# Antibody variants against a halobacterial DUF3194 protein

The target is a DUF3194 domain-containing protein from Halobacteria.

Target sequence: MPTDDEVVATASEAAEGMIFSRYKRSAVRDLDITVGFEDGILDIDIYLNPPDDADPDPEAVVEEAIQAAESAVDELFADE

Starting antibody Fv: VH: QVQLQESGPGLVKPSETLSLTCTVSGFSIDFFASHWVRQAPGKGLEWLGVILSDGGSDYNTPFTSRLTISVDTSKNQFSLKLSSVTAADTAVYYCARQLFTYFDHWGQGTLVTVSS VL: EIVLTQSPDFQSVTPKEKVTITCRASQSVGFSLHWYQQKPDQSPKLLIKHASTSASGIPSRFSGSGSGTDFTLTINSLEAEDAATYYCQQFDDLPVTFGQGTKLEIK

In silico complex, binder last:
Amino acid sequence: MPTDDEVVATASEAAEGMIFSRYKRSAVRDLDITVGFEDGILDIDIYLNPPDDADPDPEAVVEEAIQAAESAVDELFADE
Amino acid sequence: QVQLQESGPGLVKPSETLSLTCTVSGFSIDFFASHWVRQAPGKGLEWLGVILSDGGSDYNTPFTSRLTISVDTSKNQFSLKLSSVTAADTAVYYCARQLFTYFDHWGQGTLVTVSS
Amino acid sequence: EIVLTQSPDFQSVTPKEKVTITCRASQSVGFSLHWYQQKPDQSPKLLIKHASTSASGIPSRFSGSGSGTDFTLTINSLEAEDAATYYCQQFDDLPVTFGQGTKLEIK
Repeated sequence: MPTDDEVVATASEAAEGMIFSRYKRSAVRDLDITVGFEDGILDIDIYLNPPDDADPDPEAVVEEAIQAAESAVDELFADE
Repeated sequence: QVQLQESGPGLVKPSETLSLTCTVSGFSIDFFASHWVRQAPGKGLEWLGVILSDGGSDYNTPFTSRLTISVDTSKNQFSLKLSSVTAADTAVYYCARQLFTYFDHWGQGTLVTVSS
Repeated sequence: EIVLTQSPDFQSVTPKEKVTITCRASQSVGFSLHWYQQKPDQSPKLLIKHASTSASGIPSRFSGSGSGTDFTLTINSLEAEDAATYYCQQFDDLPVTFGQGTKLEIK
């Protein structure tokens, strides 16, 4: 059984990894990922301040990051 | 359960193109960066390149002229083509999934021998 | 390109011994340094992420330390099944690079 701390770390790492697969770290002005895991419910909130005229579209990148985090967490529970 | 599986011919003639496919299950390739890494017999690990689900890719410098990595999200697969191979390209080829900045899952690897 | 240099290249060790493997980066990688174990005829397996955090299911005898350019993997009481080749890996900047590897054999 994964611990709450493992779930939170996995979600944060997957989300952050997706964002920095799309943007160089030096180009991102601000990134804040908040993950909660309580009573089996995963809650992810992402604030991304990307470079001006960012490509790919920042809203799409945030959605991809949320989906990556959810997928990675689902895997933790599927291995059990 | 997360699995990656390499497939393709184990023997390739010099000057021809090495072609491999990685089939993944237990996760969607849409949400993770996908990598190829190889290991020549008795040698260390050598990173080849990465591809994202939209086709965006980066290749290790020695391979930029010969390597193409492609992705087929509808099949949950990504592929490697390495042209103009020589005996120096004989290696075990691994596909791997990136989580953050490390590789949390690897395929079992497939040996490709370049020989006449 | 960030070059990772491991030491030693090879070590013959006795069970129960403490083993220390080092990895030095040619420039700072912060904490973006990870360790893998590769047993003969197997794919690499993640041991330590972020310099010091154990991957899921890794025995407590494995630990990592360091930051910046100097990193250490420690096996506190070697088991026979720990005979393998160990690699460090960075992804602070592209291209992704690995150390040359450290092979541990049992005496």

All structures shown here, and every verdict on whether a change strengthens, weakens or maintains binding, come from computation rather than measurement.

## 1. H:G26K + H:D54Q

The first variant puts lysine at H:Gly26 in CDR-H1 and glutamine at H:Asp54 in CDR-H2. (H: and L: mark the antibody's heavy and light chains, unprefixed numbered residues are the target's, and each chain is numbered sequentially.) The starting design has no reliable placement on the target, so what the old residues touch is unknown.

The variant ranks lower, and its placement is also uncertain. Making the antibody more positive might seem to suit an acidic target, but it does not help here, and neither change can be blamed alone. The starting design remains the current lead.

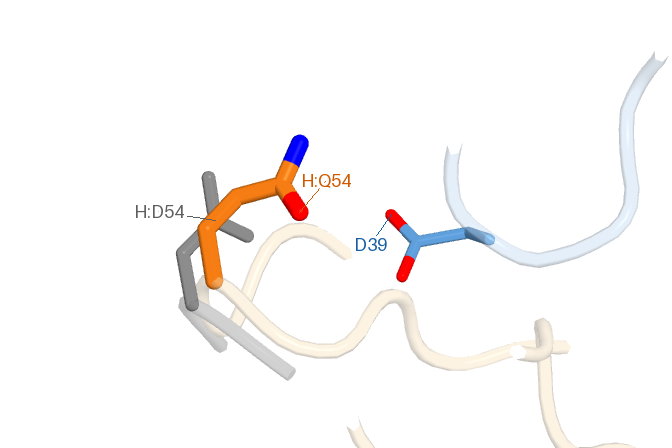
H:D54Q near target Asp39, with the old binder laid onto the new pose, the old side chain in gray, the new one in orange and the target residue in blue. Here and below, any dashes link polar atoms that lie close in one sampled model; the text follows the consensus of the predictions, so the two can differ.

## 2. H:G26N

This time H:Gly26, whose contacts are unknown, changes alone to the small, polar asparagine. Predicted binding is about the same, and the change is not kept.

H:Asn26 only grazes target Glu75, probably too lightly to make a difference.

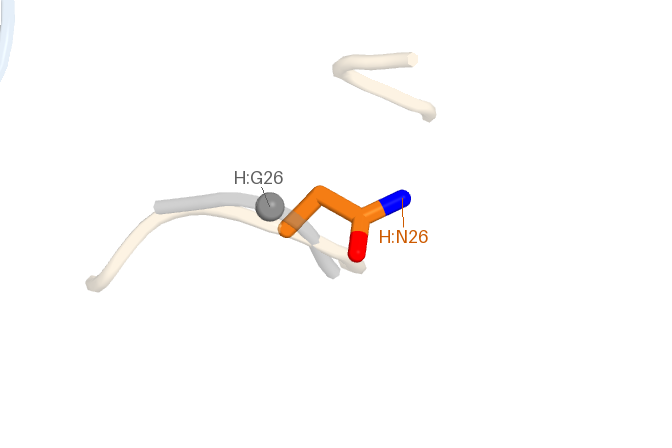
H:G26N, with no target residue close enough to be drawn.

## 3. L:K49Y

L:Lys49, a framework residue just before CDR-L2, has no assignable partner in the current lead. Replacing it with tyrosine trades a flexible, positive side chain for a neutral aromatic one.

The change is computed to be unfavorable. The model is too uncertain to show why, though losing a charge that could pair with one of the target's many carboxylates is a plausible cost.

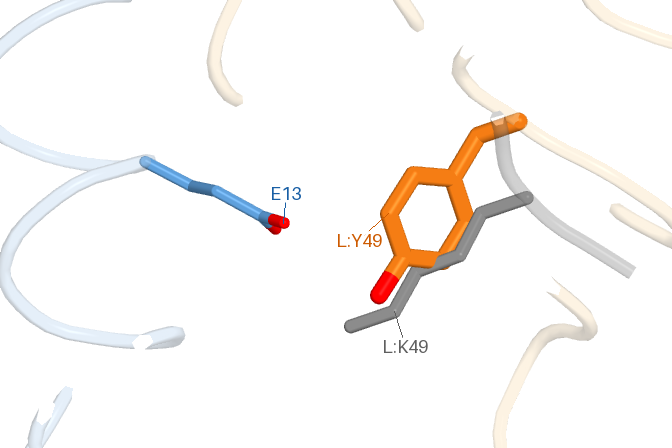
L:K49Y beside target Glu13.

## 4. H:F100T

In CDR-H3, H:Phe100 becomes threonine, which is smaller, polar and branched at its beta carbon. The old ring's contacts are unresolved.

Predicted binding is weaker, so phenylalanine stays. The antibody still has no settled position on the target, leaving no contacts to explain the result.

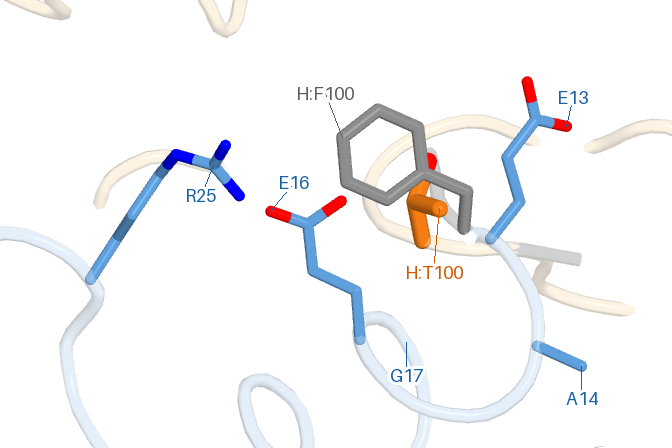
H:F100T with target Glu13, Ala14, Glu16, Gly17 and Arg25.

## 5. H:F31S + H:F32Y

Neighboring CDR-H1 phenylalanines, neither with known contacts, change together. H:Phe31 loses its ring to become serine, while H:Phe32 gains a hydroxyl as tyrosine.

The variant ranks about level with the current lead and is set aside. Its binding mode is unclear, and the changes could be individually neutral or could offset each other.

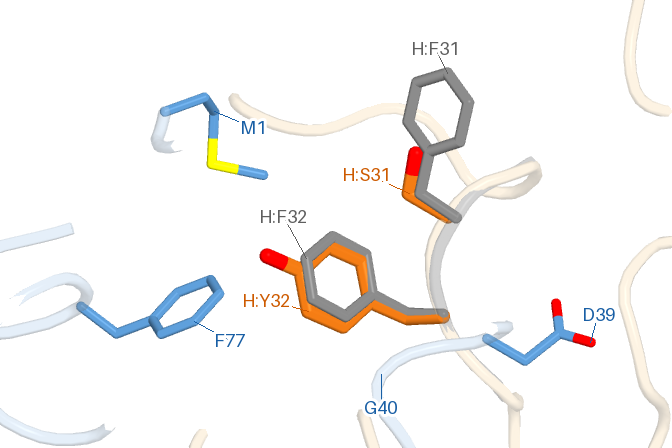
H:F31S + H:F32Y with target Met1, Asp39, Gly40 and Phe77, the old binder laid onto the new pose.

## 6. H:S34W + H:D54K

H:Ser34 in CDR-H1 grows into tryptophan, and H:Asp54 in CDR-H2 reverses its charge to become lysine. Neither old residue has a dependable modelled contact.

Together the changes are computed to be unfavorable, and both are dropped. No trustworthy complex emerges, so the cost could lie in the added bulk, the charge reversal or both.

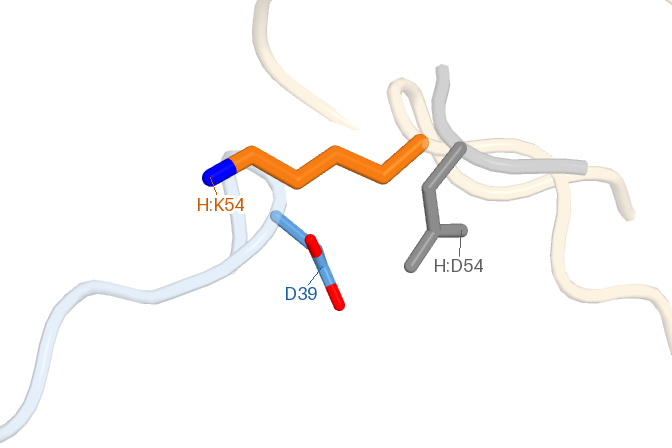
H:D54K near target Asp39, with the old binder laid onto the new pose.

## 7. H:F100S

H:Phe100 in CDR-H3, still without defined contacts, now becomes serine. This variant ranks higher and becomes the current lead.

The model now places the loop on a target helix. H:Ser100 rests against target Glu13, forms a backbone-to-backbone hydrogen bond with it, and also hydrogen bonds to Glu16. A small, unbranched residue probably lets the main chain approach closely while offering a hydroxyl to an acidic surface. The hydroxyl alone seems insufficient, since threonine has one too and ranks below phenylalanine.

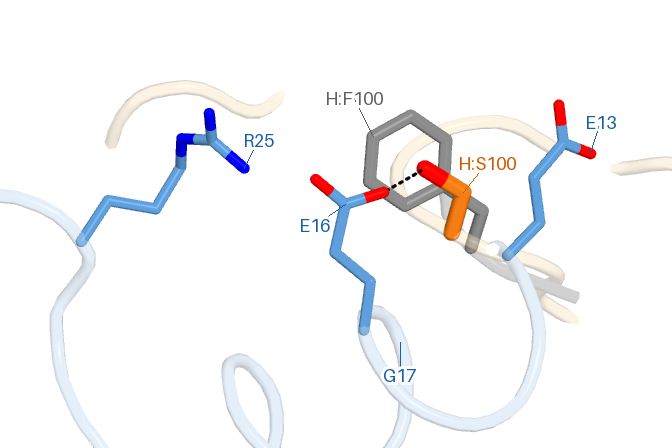
H:F100S with target Glu13, Glu16, Gly17 and Arg25.

## 8. H:G56Q

H:Gly56 in CDR-H2 makes no consistent contact with the target. Glutamine gives this position a long side chain ending in an amide.

Predicted binding is much stronger, and the change is carried forward. H:Gln56 hydrogen bonds to the backbone of target Ser21 and to Arg22. Elsewhere, framework residue H:Val2 now sits against target Glu75. The likely gain is a polar group that reaches the Arg22 region, which glycine cannot supply, giving CDR-H2 an anchor to complement the one in CDR-H3.

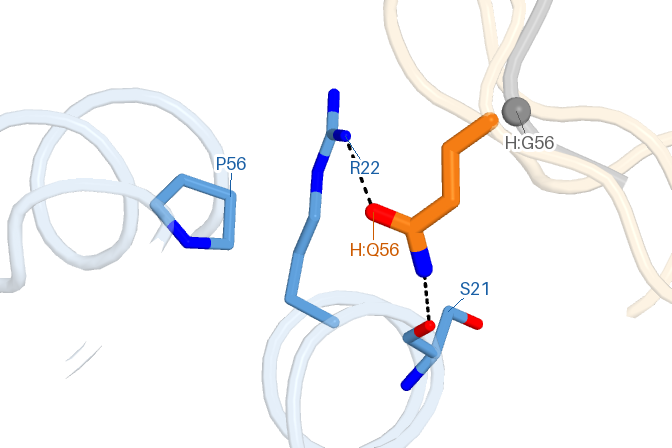
H:G56Q with target Ser21, Arg22 and Pro56.

## 9. H:R97Y

At the base of CDR-H3, H:Arg97 forms a salt bridge with target Glu75. With tyrosine in its place, the variant ranks far lower.

H:Tyr97 makes only glancing contact with Glu75, and the hydrogen bond from L:His50 to target Glu13 also disappears. New packing between H:Phe27 and Glu75 does not compensate. The carboxylate apparently needs a positive partner, and the loss at Glu13 suggests that the disturbance spreads across the interface. Arginine stays.

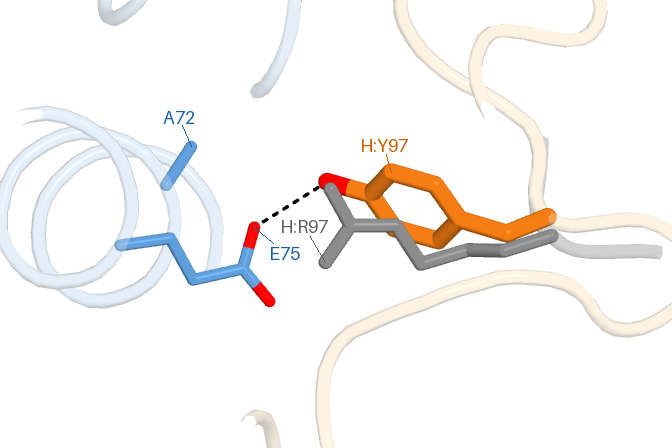
H:R97Y with target Ala72 and Glu75.

## 10. H:S100T

In the current lead, H:Ser100 lies against target Glu13, their backbones joined by a hydrogen bond. Threonine keeps the hydroxyl and adds just a methyl group.

The change is computed to be strongly unfavorable, and the antibody can no longer be placed reliably. Branching so near the main chain may crowd the close approach to Glu13 or alter the loop's preferred shape. Either would fit threonine's poor showing in variant 4.

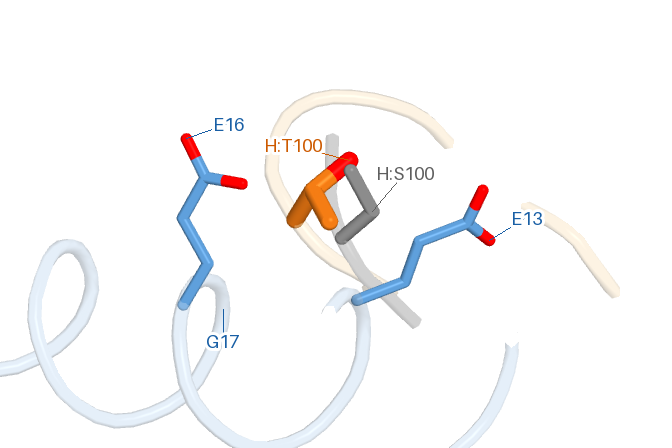
H:S100T with target Glu13, Glu16 and Gly17.

## 11. H:Y102K

H:Tyr102 in CDR-H3 both presses against target Glu13 and hydrogen bonds to it. Lysine removes the ring and offers a charge opposite to the glutamate's.

Predicted binding is much weaker, so tyrosine is retained. The complex becomes too uncertain for new contacts to be read. A rigid ring probably supplies a packing surface and a well-aimed hydrogen bond donor that a flexible chain cannot reproduce.

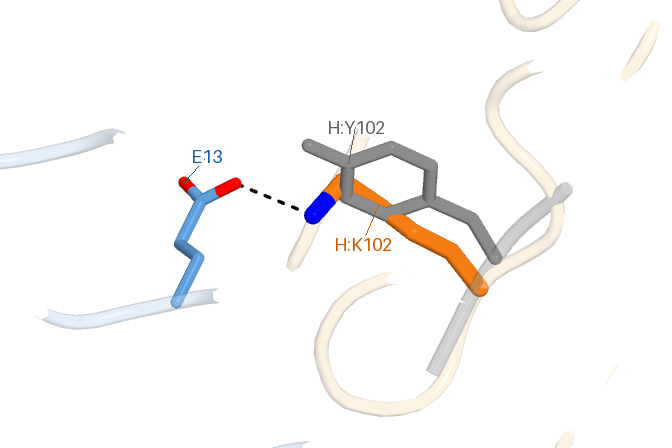
H:Y102K beside target Glu13.

## 12. H:Y102R

The same H:Tyr102, with its packing and hydrogen bond to target Glu13, now becomes arginine. Its flat guanidinium group is more ring-like than lysine's tip and often pairs with carboxylates.

This variant also ranks far below the current lead and lacks a well-defined binding mode. A nearby glutamate is evidently not reason enough to add positive charge, at least when it costs a side chain that already seems to fit.

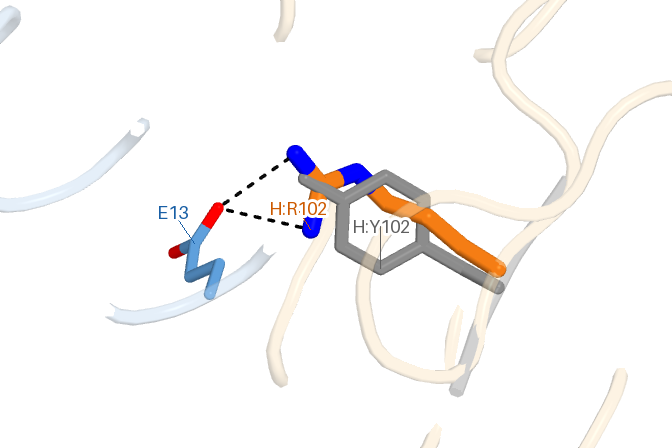
H:Y102R beside target Glu13.

## 13. H:S53H

H:Ser53 in CDR-H2 only brushes target Arg22. Histidine is larger, with ring nitrogens that can donate or accept hydrogen bonds.

The change is computed to be favorable and joins the current lead. H:His53 hydrogen bonds to target Glu64, while H:Ser100 gains packing against Glu16. Histidine probably spans a gap that serine cannot, tying CDR-H2 to the helical stretch that carries Glu64.

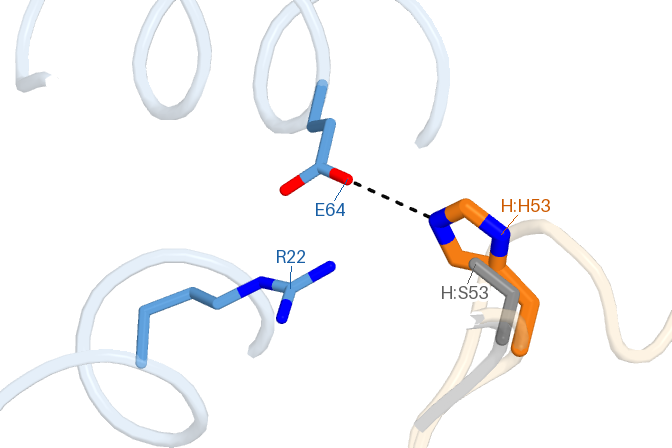
H:S53H with target Arg22 and Glu64.

## 14. H:Y102G

H:Tyr102 still packs against and hydrogen bonds to target Glu13. Changing it to glycine removes the side chain altogether.

The variant ranks lower and is not kept. H:Gly102 has no lasting contact with the target, H:Ser100 loses its packing against Glu16, and L:His50 loses its hydrogen bond to Glu13. The tyrosine thus appears to support neighboring contacts as well as its own. The drop is milder than with lysine or arginine, hinting that a long positive side chain adds a separate penalty, although those variants come from a different lead.

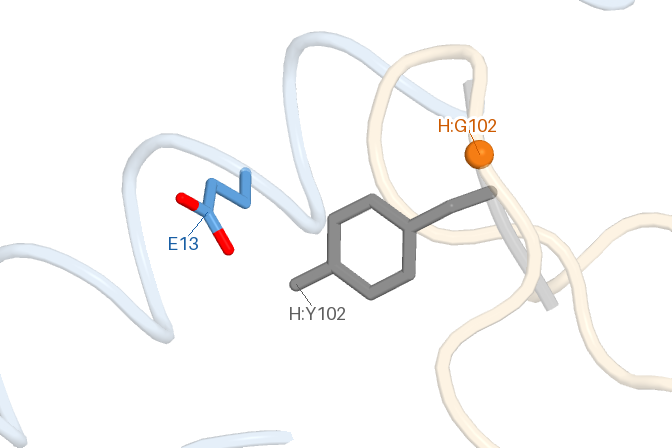
H:Y102G beside target Glu13.

## 15. H:T101S + L:F91Y

H:Thr101 in CDR-H3 and L:Phe91 in CDR-L3 each make light contact with target Phe20 and Arg25. The first loses a methyl group to become serine, and the second gains a hydroxyl to become tyrosine.

Predicted binding is stronger, and both changes are carried forward. H:Ser101 just reaches Arg25, while L:Tyr91 skims Phe20, Ser21 and Arg25. Meanwhile, H:Gln98 loses its hydrogen bond to the backbone of target Gly17, H:Ser100 its packing against Glu16, and L:Asp92 its salt bridge with Arg25. These contacts do not explain the gain, and neither change can be credited alone.

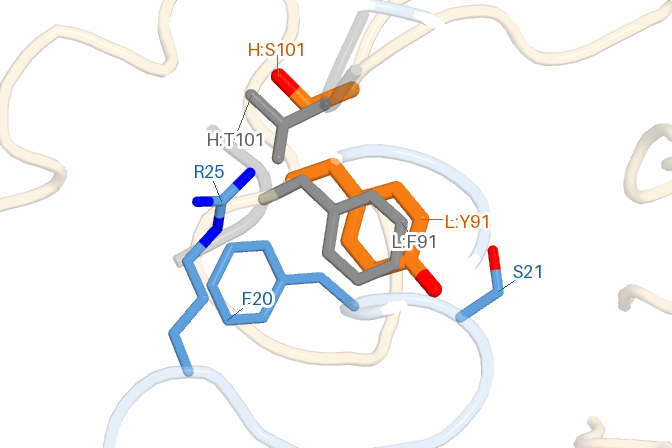
H:T101S + L:F91Y with target Phe20, Ser21 and Arg25.

## 16. H:S100F

H:Ser100 has its packing and backbone hydrogen bond with target Glu13, plus a hydrogen bond to Glu16. This variant restores the starting phenylalanine.

The reversal is computed to be unfavorable, so serine stays. H:Phe100 lies against Glu13 and Glu16, but the hydrogen bonds are gone. There seems to be room for a ring, yet nonpolar contact with acidic residues is probably a poor substitute for serine's polar interactions.

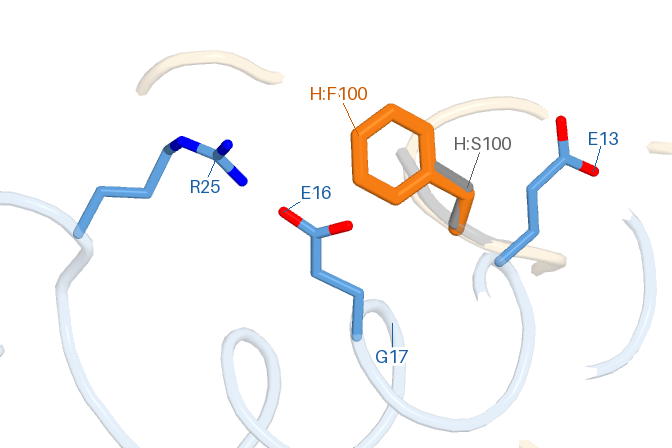
H:S100F with target Glu13, Glu16, Gly17 and Arg25.

## 17. H:Q56D

H:Gln56 hydrogen bonds to target Arg22 and to the backbone of Ser21. Aspartate is shorter and negatively charged.

Predicted binding is essentially unchanged, and the current lead keeps glutamine. H:Asp56 forms a salt bridge with Arg22 but gives up the Ser21 bond, and H:Asp54 now sits close to the like-charged target Glu64. The new attraction and these costs may roughly cancel.

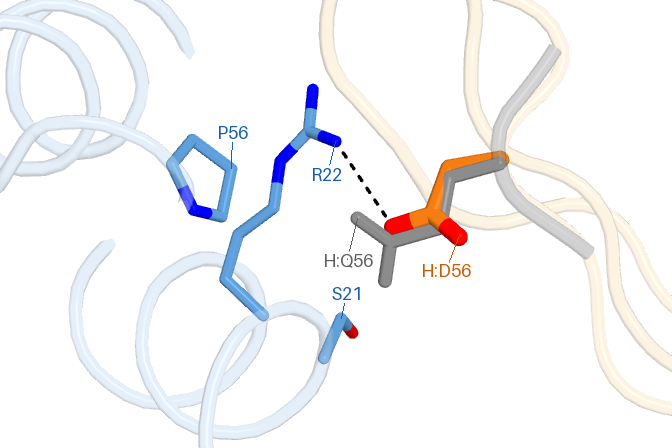
H:Q56D with target Ser21, Arg22 and Pro56.

## The highest-ranked design

Variant 15 is the best overall, carrying H:S53H + H:G56Q + H:F100S + H:T101S + L:F91Y. It ranks far higher than the starting design, and its interface is predicted with confidence.

Final sequence: VH: QVQLQESGPGLVKPSETLSLTCTVSGFSIDFFASHWVRQAPGKGLEWLGVILHDGQSDYNTPFTSRLTISVDTSKNQFSLKLSSVTAADTAVYYCARQLSSYFDHWGQGTLVTVSS VL: EIVLTQSPDFQSVTPKEKVTITCRASQSVGFSLHWYQQKPDQSPKLLIKHASTSASGIPSRFSGSGSGTDFTLTINSLEAEDAATYYCQQYDDLPVTFGQGTKLEIK

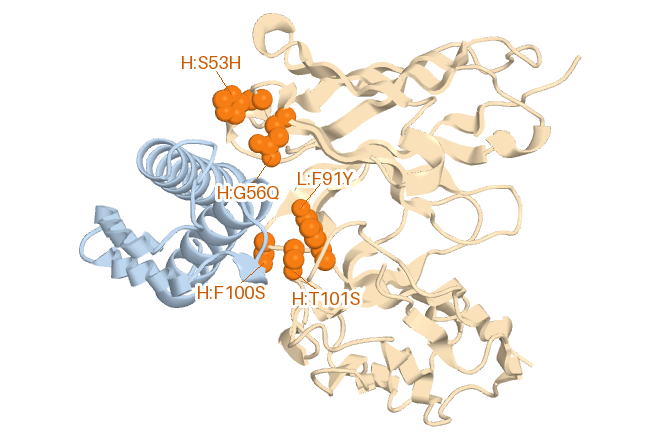
The whole final complex, with the target in pale blue, the binder in pale orange and the side chains that differ from the start as orange spheres.

## What this target wants from a binder

Around target Glu13 and Glu16, the predictions favor a close, polar fit. Small, unbranched H:Ser100 allows backbone pairing, and H:Tyr102 supplies an aromatic ring that can also hydrogen bond. In the final model, Glu13 additionally receives a salt bridge from L:Lys49, a hydrogen bond from L:His50 and packing from H:Leu99.

Around target Ser21, Arg22 and Glu64, they favor polar CDR-H2 side chains with enough reach. H:His53 hydrogen bonds to both Arg22 and Glu64, while H:Gln56 engages Ser21 and Arg22, with aspartate there ranking about as well. H:Asp54 adds a salt bridge to Arg22, H:Leu52 packs alongside, and H:Gln98 of CDR-H3 hydrogen bonds to Ser21.

At target Glu75, they favor the positive charge of H:Arg97. H:Val2, H:Phe31 and H:Phe32 cover the helical surface from Gln67 to Glu75, although no variant isolates their contributions.

The predictions argue against threonine or phenylalanine in place of H:Ser100, against lysine, arginine or glycine in place of H:Tyr102, and against trading H:Arg97 or L:Lys49 for tyrosine. Acidic as this target is, they favor keeping positive charges where these form salt bridges, and none of the variants that adds a lysine or arginine ranks higher.